# Shaping a minibinder for an RNA-binding domain of ribonuclease 3

The target is the double-stranded RNA-binding (DRBM) domain of ribonuclease 3 from Buchnera aphidicola subsp. Schizaphis graminum. The site lies mostly on its strands, with nearby loops and helices around the rim.

Target sequence: DPKTRLQEYLQSKHLSLPSYFIVEVYGEAHNQLFTIHCEVSTLSTSFIGKGTSRRKAEQDAARKALIKLGV

Starting binder, a helical design of 76 residues: SDEEKRRRFREIVERIKREYRAAVRRRDRDGIDEAAIRFTRVLNRMARRAPLRGVYREARSEYQELVREAIRAFAQ

In silico complex, binder last:
Amino acid sequence: DPKTRLQEYLQSKHLSLPSYFIVEVYGEAHNQLFTIHCEVSTLSTSFIGKGTSRRKAEQDAARKALIKLGV
Amino acid sequence: SDEEKRRRFREIVERIKREYRAAVRRRDRDGIDEAAIRFTRVLNRMARRAPLRGVYREARSEYQELVREAIRAFAQ
């Protein structure tokens, strides 16, 4: 789970935990697209994730953060 | 009427904005998420109705600003 991996990585570095904010939700009941902002304040960088559910969009944002961090 | 619907939706939007900001001030992550979900449900309802397109576009822009405000508050 990329959210768990990101949290464990940041904790191991004694950095702040990520915060996830819903930026946008488009579409209808069974065809929604969530856009999520993952913020890590100590990195001064945000990561944007998209998915068909809130959880999937958060996972996508965390995955992008891990790629940027080389984890 | 269409004008009455616009006023009613504007009032709902303003109430949710207040709830969102209050949750941010309290650093209440659950409250922020709950307000965000309510806001997006209202946006989706407005987006499907042509007479509400103006209110929808304004509210969508306002929500984006709320998110920026929350990010800034949590960065402090």

The target's strand from Ser19 to Tyr26 runs through the site, offering hydrophobic side chains and exposed backbone. Around it sit the target's Glu28, Phe34, His37, Glu39 and Arg54. The binder faces this surface with helices 2 and 3.

Each trial makes one swap in the current lead, the best design so far. All structures and outcomes here are computed, not measured.

## Along the target's strand

Problem: Is binding better after N44Q, or not?

Solution: Not better; it is predicted to be about unchanged. On binder helix 2, Asn44 only grazes the target's Val25, Gly27 and Gln32. The longer glutamine hydrogen-bonds to the Val25 backbone, but binder Asp33 loses its packing against target Arg54, perhaps cancelling the gain. The starting design stays.

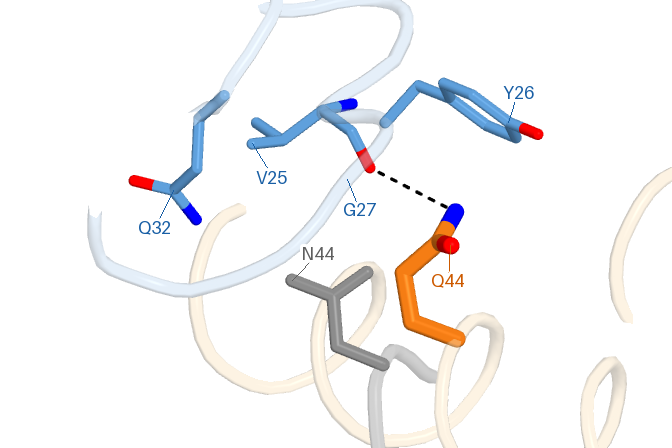
N44Q, with the old side chain in gray, the new one in orange, and target Val25, Tyr26, Gly27 and Gln32 in blue. The close-ups each come from a single predicted structure, whose polar contacts are dashed; the text follows the consensus of the predictions, so the two can differ.

Problem: Imagine a binder that differs from the current lead only by A36L. How would its affinity compare?

Solution: Predicted affinity is far lower. Ala36, on binder helix 2, rests against target Ile22, and with leucine the binder cannot be placed reliably. The space probably suits only a small side chain, so alanine stays.

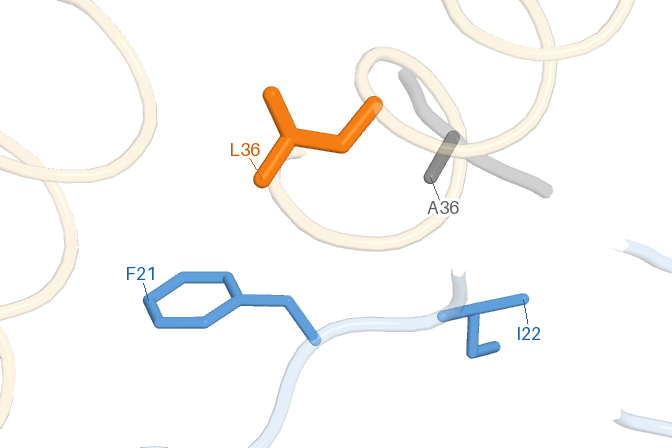
A36L beside target Phe21 and Ile22.

Problem: Does R60V give the target a stronger partner?

Solution: No, a weaker one is predicted. Arg60, on binder helix 3, forms a salt bridge with target Glu24, while the short, uncharged valine makes no lasting contact. Losing that charge pair is the likely cost, and arginine is kept.

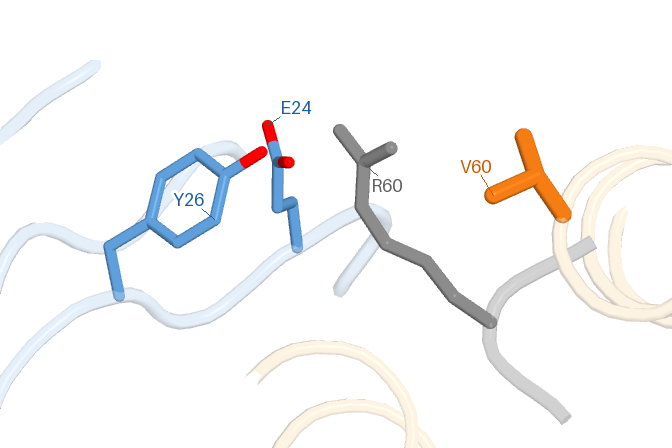
R60V with target Glu24 and Tyr26.

## Around the target's aromatic side chains

Problem: Is I71K an upgrade?

Solution: Yes, a large predicted upgrade. Ile71, on binder helix 3, lies against the target's Phe21, His37 and Glu39. Lysine keeps that packing and adds a hydrogen bond to His37 and a salt bridge with Glu39. Its greasy stem and charged tip seem well matched to this partly polar patch.

Elsewhere, binder Asp33, Ile37 and Thr40 gain packing with target Ile22, Phe34 and Glu24, respectively. Binder Arg60 loses its bridge to Glu24, and binder Val67 eases away from target Val23. The I71K design becomes the current lead.

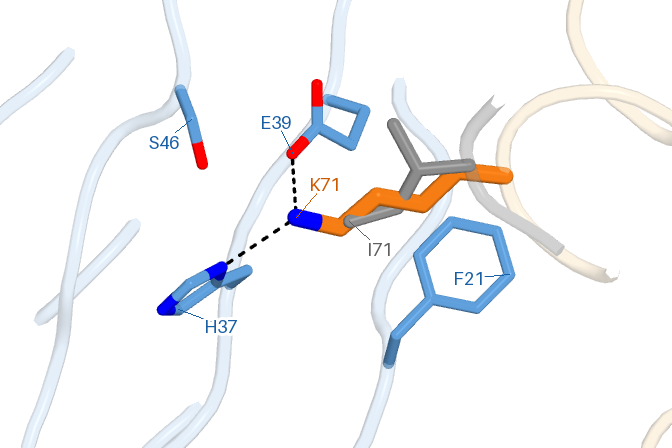
I71K among target Phe21, His37, Glu39 and Ser46.

Problem: Is binding better after I37T, or not?

Solution: It is predicted to be worse. Ile37, on binder helix 2, nestles against the target's Ile22 and Phe34, whereas threonine only skims Ile22. Binder Asp33 and Thr40 also lose their new packing. A smaller, more polar residue probably covers this hydrophobic patch poorly, and the swap is dropped.

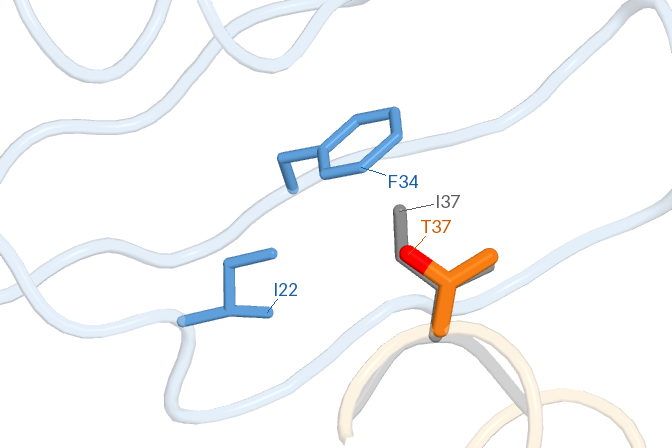
I37T next to target Ile22 and Phe34.

Problem: Picture the current lead with only F74L changed. How would its affinity compare?

Solution: Modelled affinity is lower. Both side chains reach target Phe21 from binder helix 3, though with leucine, binder Ile37 loses contact with target Phe34. An aromatic ring may suit Phe21 better than a smaller, branched chain. Phenylalanine stays.

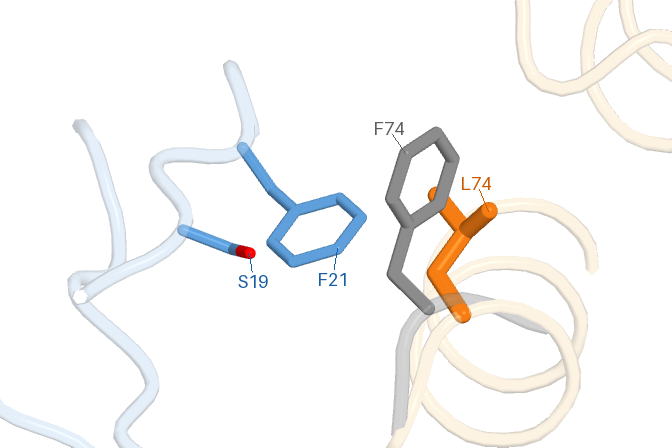
F74L with target Ser19 and Phe21.

Problem: Can we check whether A75M makes a stronger partner for the target?

Solution: It makes a weaker one in the prediction. Ala75, near the end of binder helix 3, hardly reaches target Ser41, while methionine lies against both Ser41 and target Glu39. The added contact does not explain the decline, and the swap is left behind.

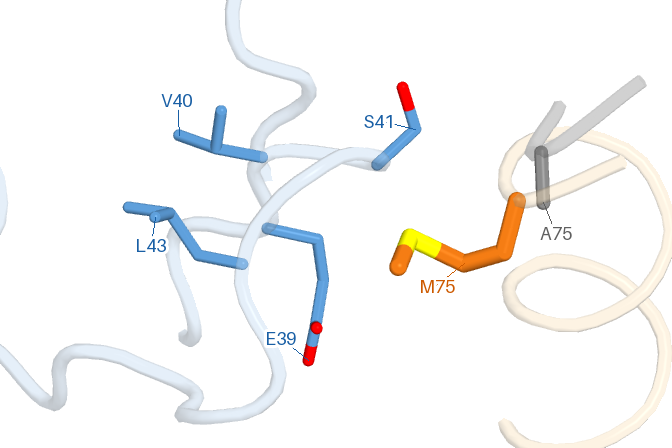
A75M near target Glu39, Val40, Ser41 and Leu43.

Problem: Is I37R an upgrade?

Solution: No, a large predicted downgrade. Like threonine, arginine gives up binder Ile37's fit against target Ile22 and Phe34, and binder Asp33 and Thr40 again lose packing. A new hydrogen bond from binder Asn44 to the target's Gly27 backbone does not compensate. Both swaps suggest a need for a hydrophobic side chain here, and isoleucine remains.

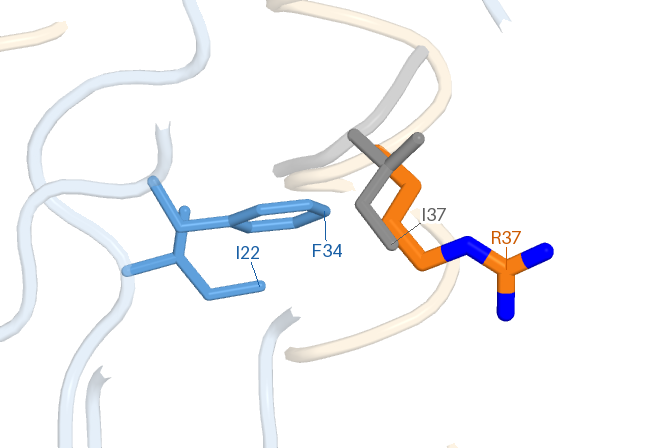
I37R beside target Ile22 and Phe34.

## Behind the contact face

Problem: Is binding better after I16L, or not?

Solution: Not better; computed binding is much the same. On binder helix 1, neither residue holds a contact with the target. Binder Ile37 and Thr40 lose their packing with target Phe34 and Glu24, which suggests those particular contacts are not decisive. The current lead stands.

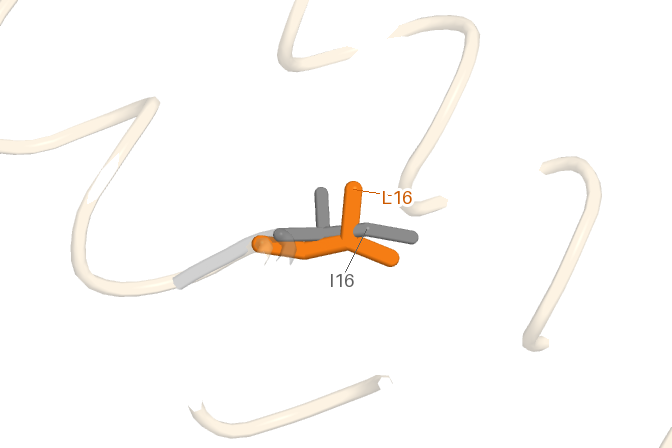
I16L, with no target residue close enough to draw.

## The middle of the interface and its rim

Problem: Suppose A70I is the only difference from the current lead. How would affinity compare?

Solution: It is expected to be far lower. Ala70, on binder helix 3, touches target Phe21, and so does isoleucine. However, binder Lys71 loses Phe21, binder Ile37 loses target Phe34, and binder Arg29 loses its hydrogen bond to the target's Tyr20 backbone. Binder Thr40 and Tyr63 gain hydrogen bonds to the backbone of target Val25 and Val23. The extra bulk seems to shift how the binder sits, and alanine is kept.

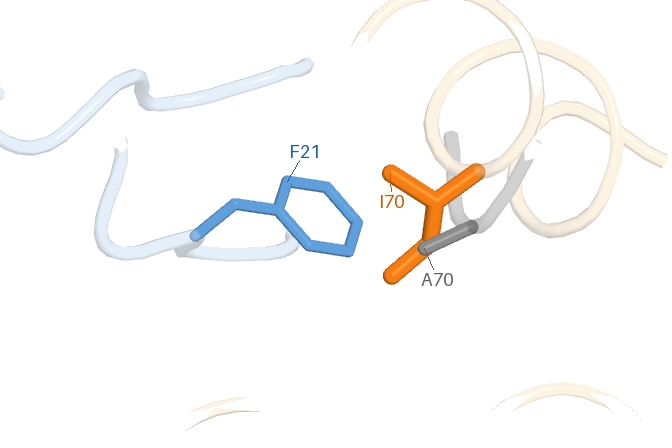
A70I against target Phe21.

Problem: Does Y63V give the target a stronger partner?

Solution: No, a far weaker one, as modelled. Tyr63, on binder helix 3, hydrogen-bonds to the target's Ile22 backbone and leans on its Val23. Valine has no hydroxyl for that bond and scarcely reaches Val23, which probably explains the drop. Binder Val67 gains packing with Val23 and binder Lys71 gains a hydrogen bond to target Ser46, but tyrosine stays.

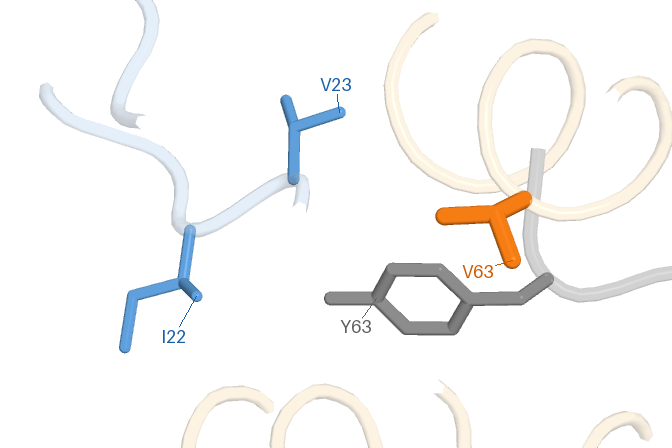
Y63V with target Ile22 and Val23.

Problem: Is R48A an upgrade?

Solution: No, more of a predicted sidegrade. In the current lead, Arg48 on helix 2 forms a salt bridge with target Glu28, while alanine makes no steady contact. This charge pair on a target loop may be too exposed to water to add much. The swap is not carried forward.

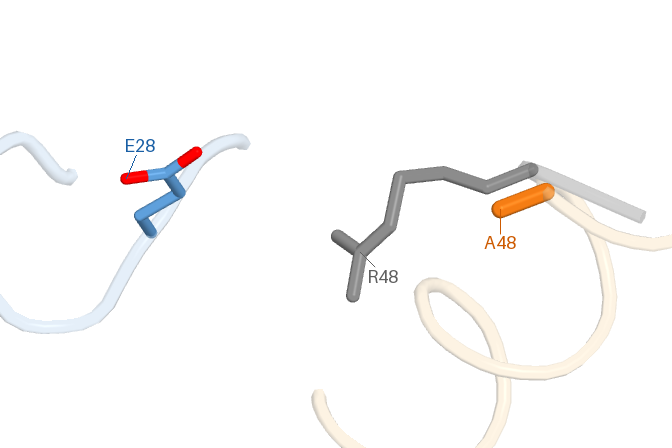
R48A near target Glu28.

Problem: Is binding better after R41Q, or not?

Solution: Not better; the prediction hardly moves. From binder helix 2, arginine and glutamine alike only brush target Gln32. Binder Asn44 gains a hydrogen bond to the target's Gly27 backbone with no evident benefit, and the current lead holds.

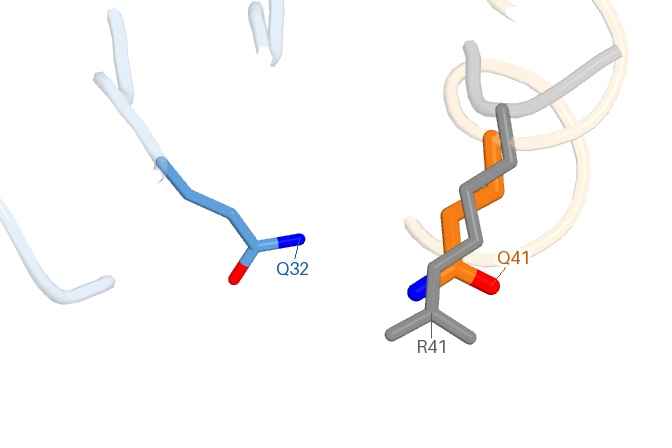
R41Q beside target Gln32.

Problem: Imagine the current lead with just V67Y added. How would its affinity compare?

Solution: Computed affinity is far lower. Val67, on binder helix 3, lightly touches the target's Phe21, Ile22 and Val23. Tyrosine presses against target Phe21, Val23 and His37 and hydrogen-bonds to His37 and Glu39. Meanwhile, binder Lys71 loses its hold on His37 and its salt bridge with Glu39. Tyrosine appears to displace a more valuable neighbor, so valine stays.

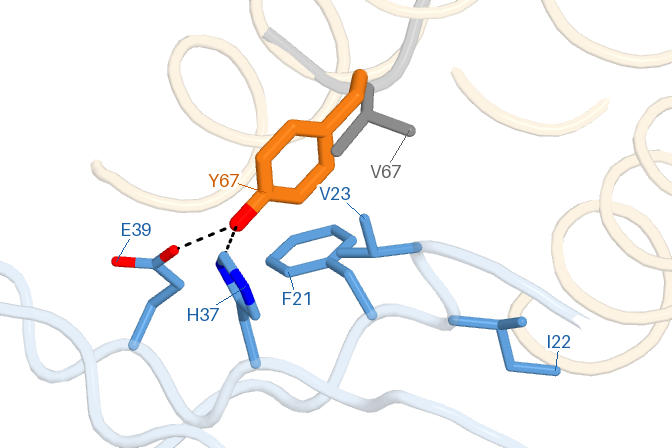
V67Y among target Phe21, Ile22, Val23, His37 and Glu39.

Problem: Can we check whether Y63I gives the target a stronger partner?

Solution: A far weaker one is predicted. Like valine, isoleucine loses binder Tyr63's hydrogen bond to the target's Ile22 backbone and only grazes target Val23. Binder Val67 and Lys71 make the same gains as with Y63V, while binder Ile37 loses target Phe34. Hydrophobicity alone apparently cannot replace tyrosine's reach and hydroxyl, and the swap is dropped.

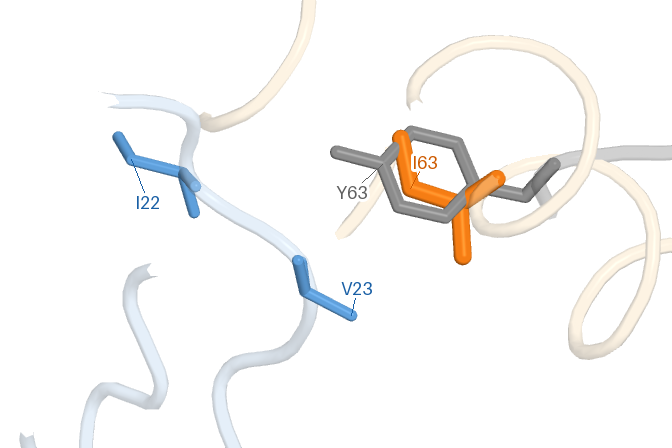
Y63I next to target Ile22 and Val23.

## Where helix 2 meets the target

Problem: Is D33Q an upgrade?

Solution: No, a predicted downgrade. Binder Asp33 sits against the target's Ile22 and Arg54 and forms a salt bridge with the latter. Glutamine still touches Arg54 and hydrogen-bonds to it and to target Glu58, but gives up Ile22 and the charge pair. Binder Arg29 also loses its backbone bond to target Tyr20, and binder Ile37 and Thr40 lose some packing. Neutral hydrogen bonds seem a poor trade here, so aspartate stays.

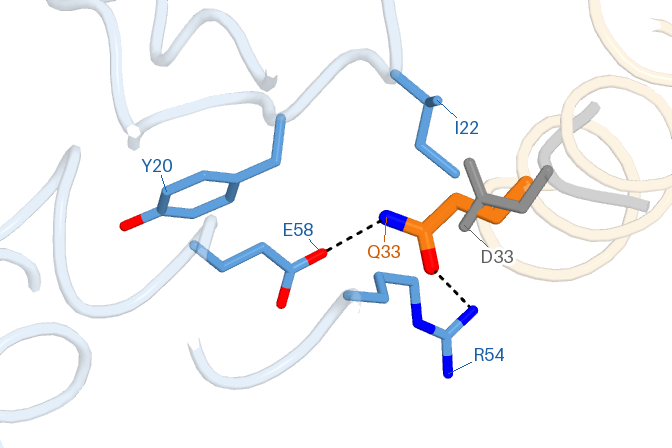
D33Q with target Tyr20, Ile22, Arg54 and Glu58.

Problem: Is binding better after T40F, or not?

Solution: Better, yes, in the prediction. Binder Thr40 contacts the target's Glu24 and Val25. Phenylalanine keeps both and extends to target Val23, while binder Arg60 regains its salt bridge with Glu24. The broad ring probably buries more of the strand's hydrophobic surface. T40F joins I71K in the current lead.

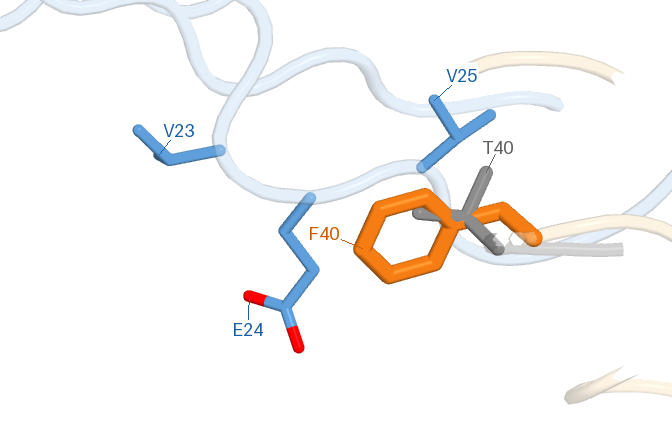
T40F over target Val23, Glu24 and Val25.

## Outside the contact patch

Problem: Picture a binder that differs from the current lead only by S61G. How would its affinity compare?

Solution: Predicted affinity is comparable. Neither residue keeps a target contact from this spot on binder helix 3. Glycine can loosen a helix, but no clear penalty appears. Serine is retained.

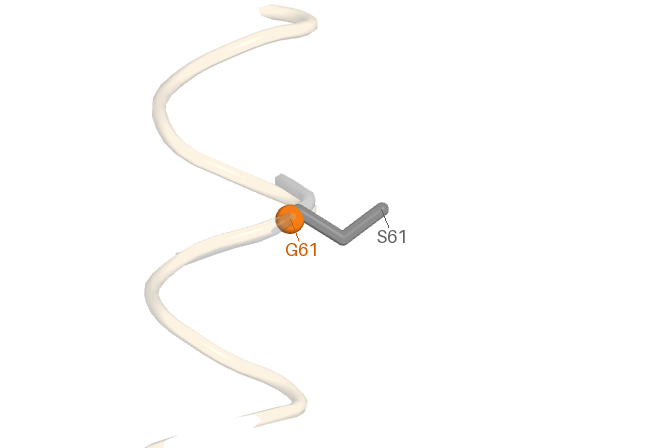
S61G, with no target residue near enough to show.

Problem: Does R8D give the target a stronger partner?

Solution: No, a roughly equivalent one is expected. The swap reverses a charge on binder helix 1, where neither side chain steadily engages the target, which probably explains the indifference. The current lead is unchanged.

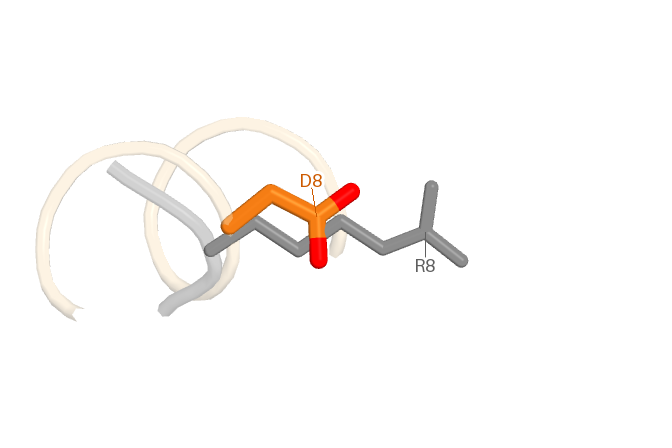
R8D, with no target residue within drawing range.

## The whole interface

The best design carries T40F and I71K. It is predicted to bind far better than the starting design, and its interface is modelled with confidence.

Final sequence: SDEEKRRRFREIVERIKREYRAAVRRRDRDGIDEAAIRFFRVLNRMARRAPLRGVYREARSEYQELVREAKRAFAQ

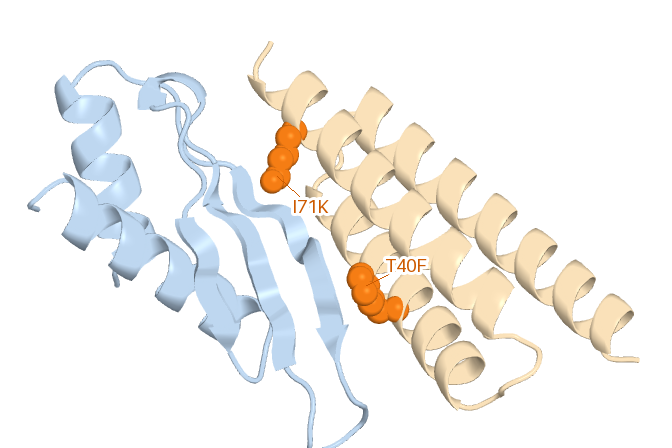
The whole final complex, with the target in pale blue, the binder in pale orange, and the T40F and I71K side chains as orange spheres.

## What this target wants from a binder

The predictions favor hydrophobic cover along the target's strand. On the binder, that means a broad ring at position 40 over target Val23 to Val25, a hydrophobic residue such as isoleucine at 37 against target Ile22, and an aromatic at 74 beside target Phe21.

They also favor well-placed polar groups. Binder Lys71 brings the largest gain, pairing with target His37 and Glu39, and binder Tyr63 reaches the target's Ile22 backbone. Binder Asp33 and Arg60 supply opposite charges for target Arg54 and Glu24.

The predictions argue against bulk at binder positions 36, 67 and 70, polar or charged residues at 37, shorter aliphatic residues at 63, and methionine at 75. The swaps tried at binder positions 8, 16, 41, 44, 48 and 61 make little difference. Extra contacts alone do not ensure better predicted binding: the favored swaps add to the interface while keeping the contacts that matter most.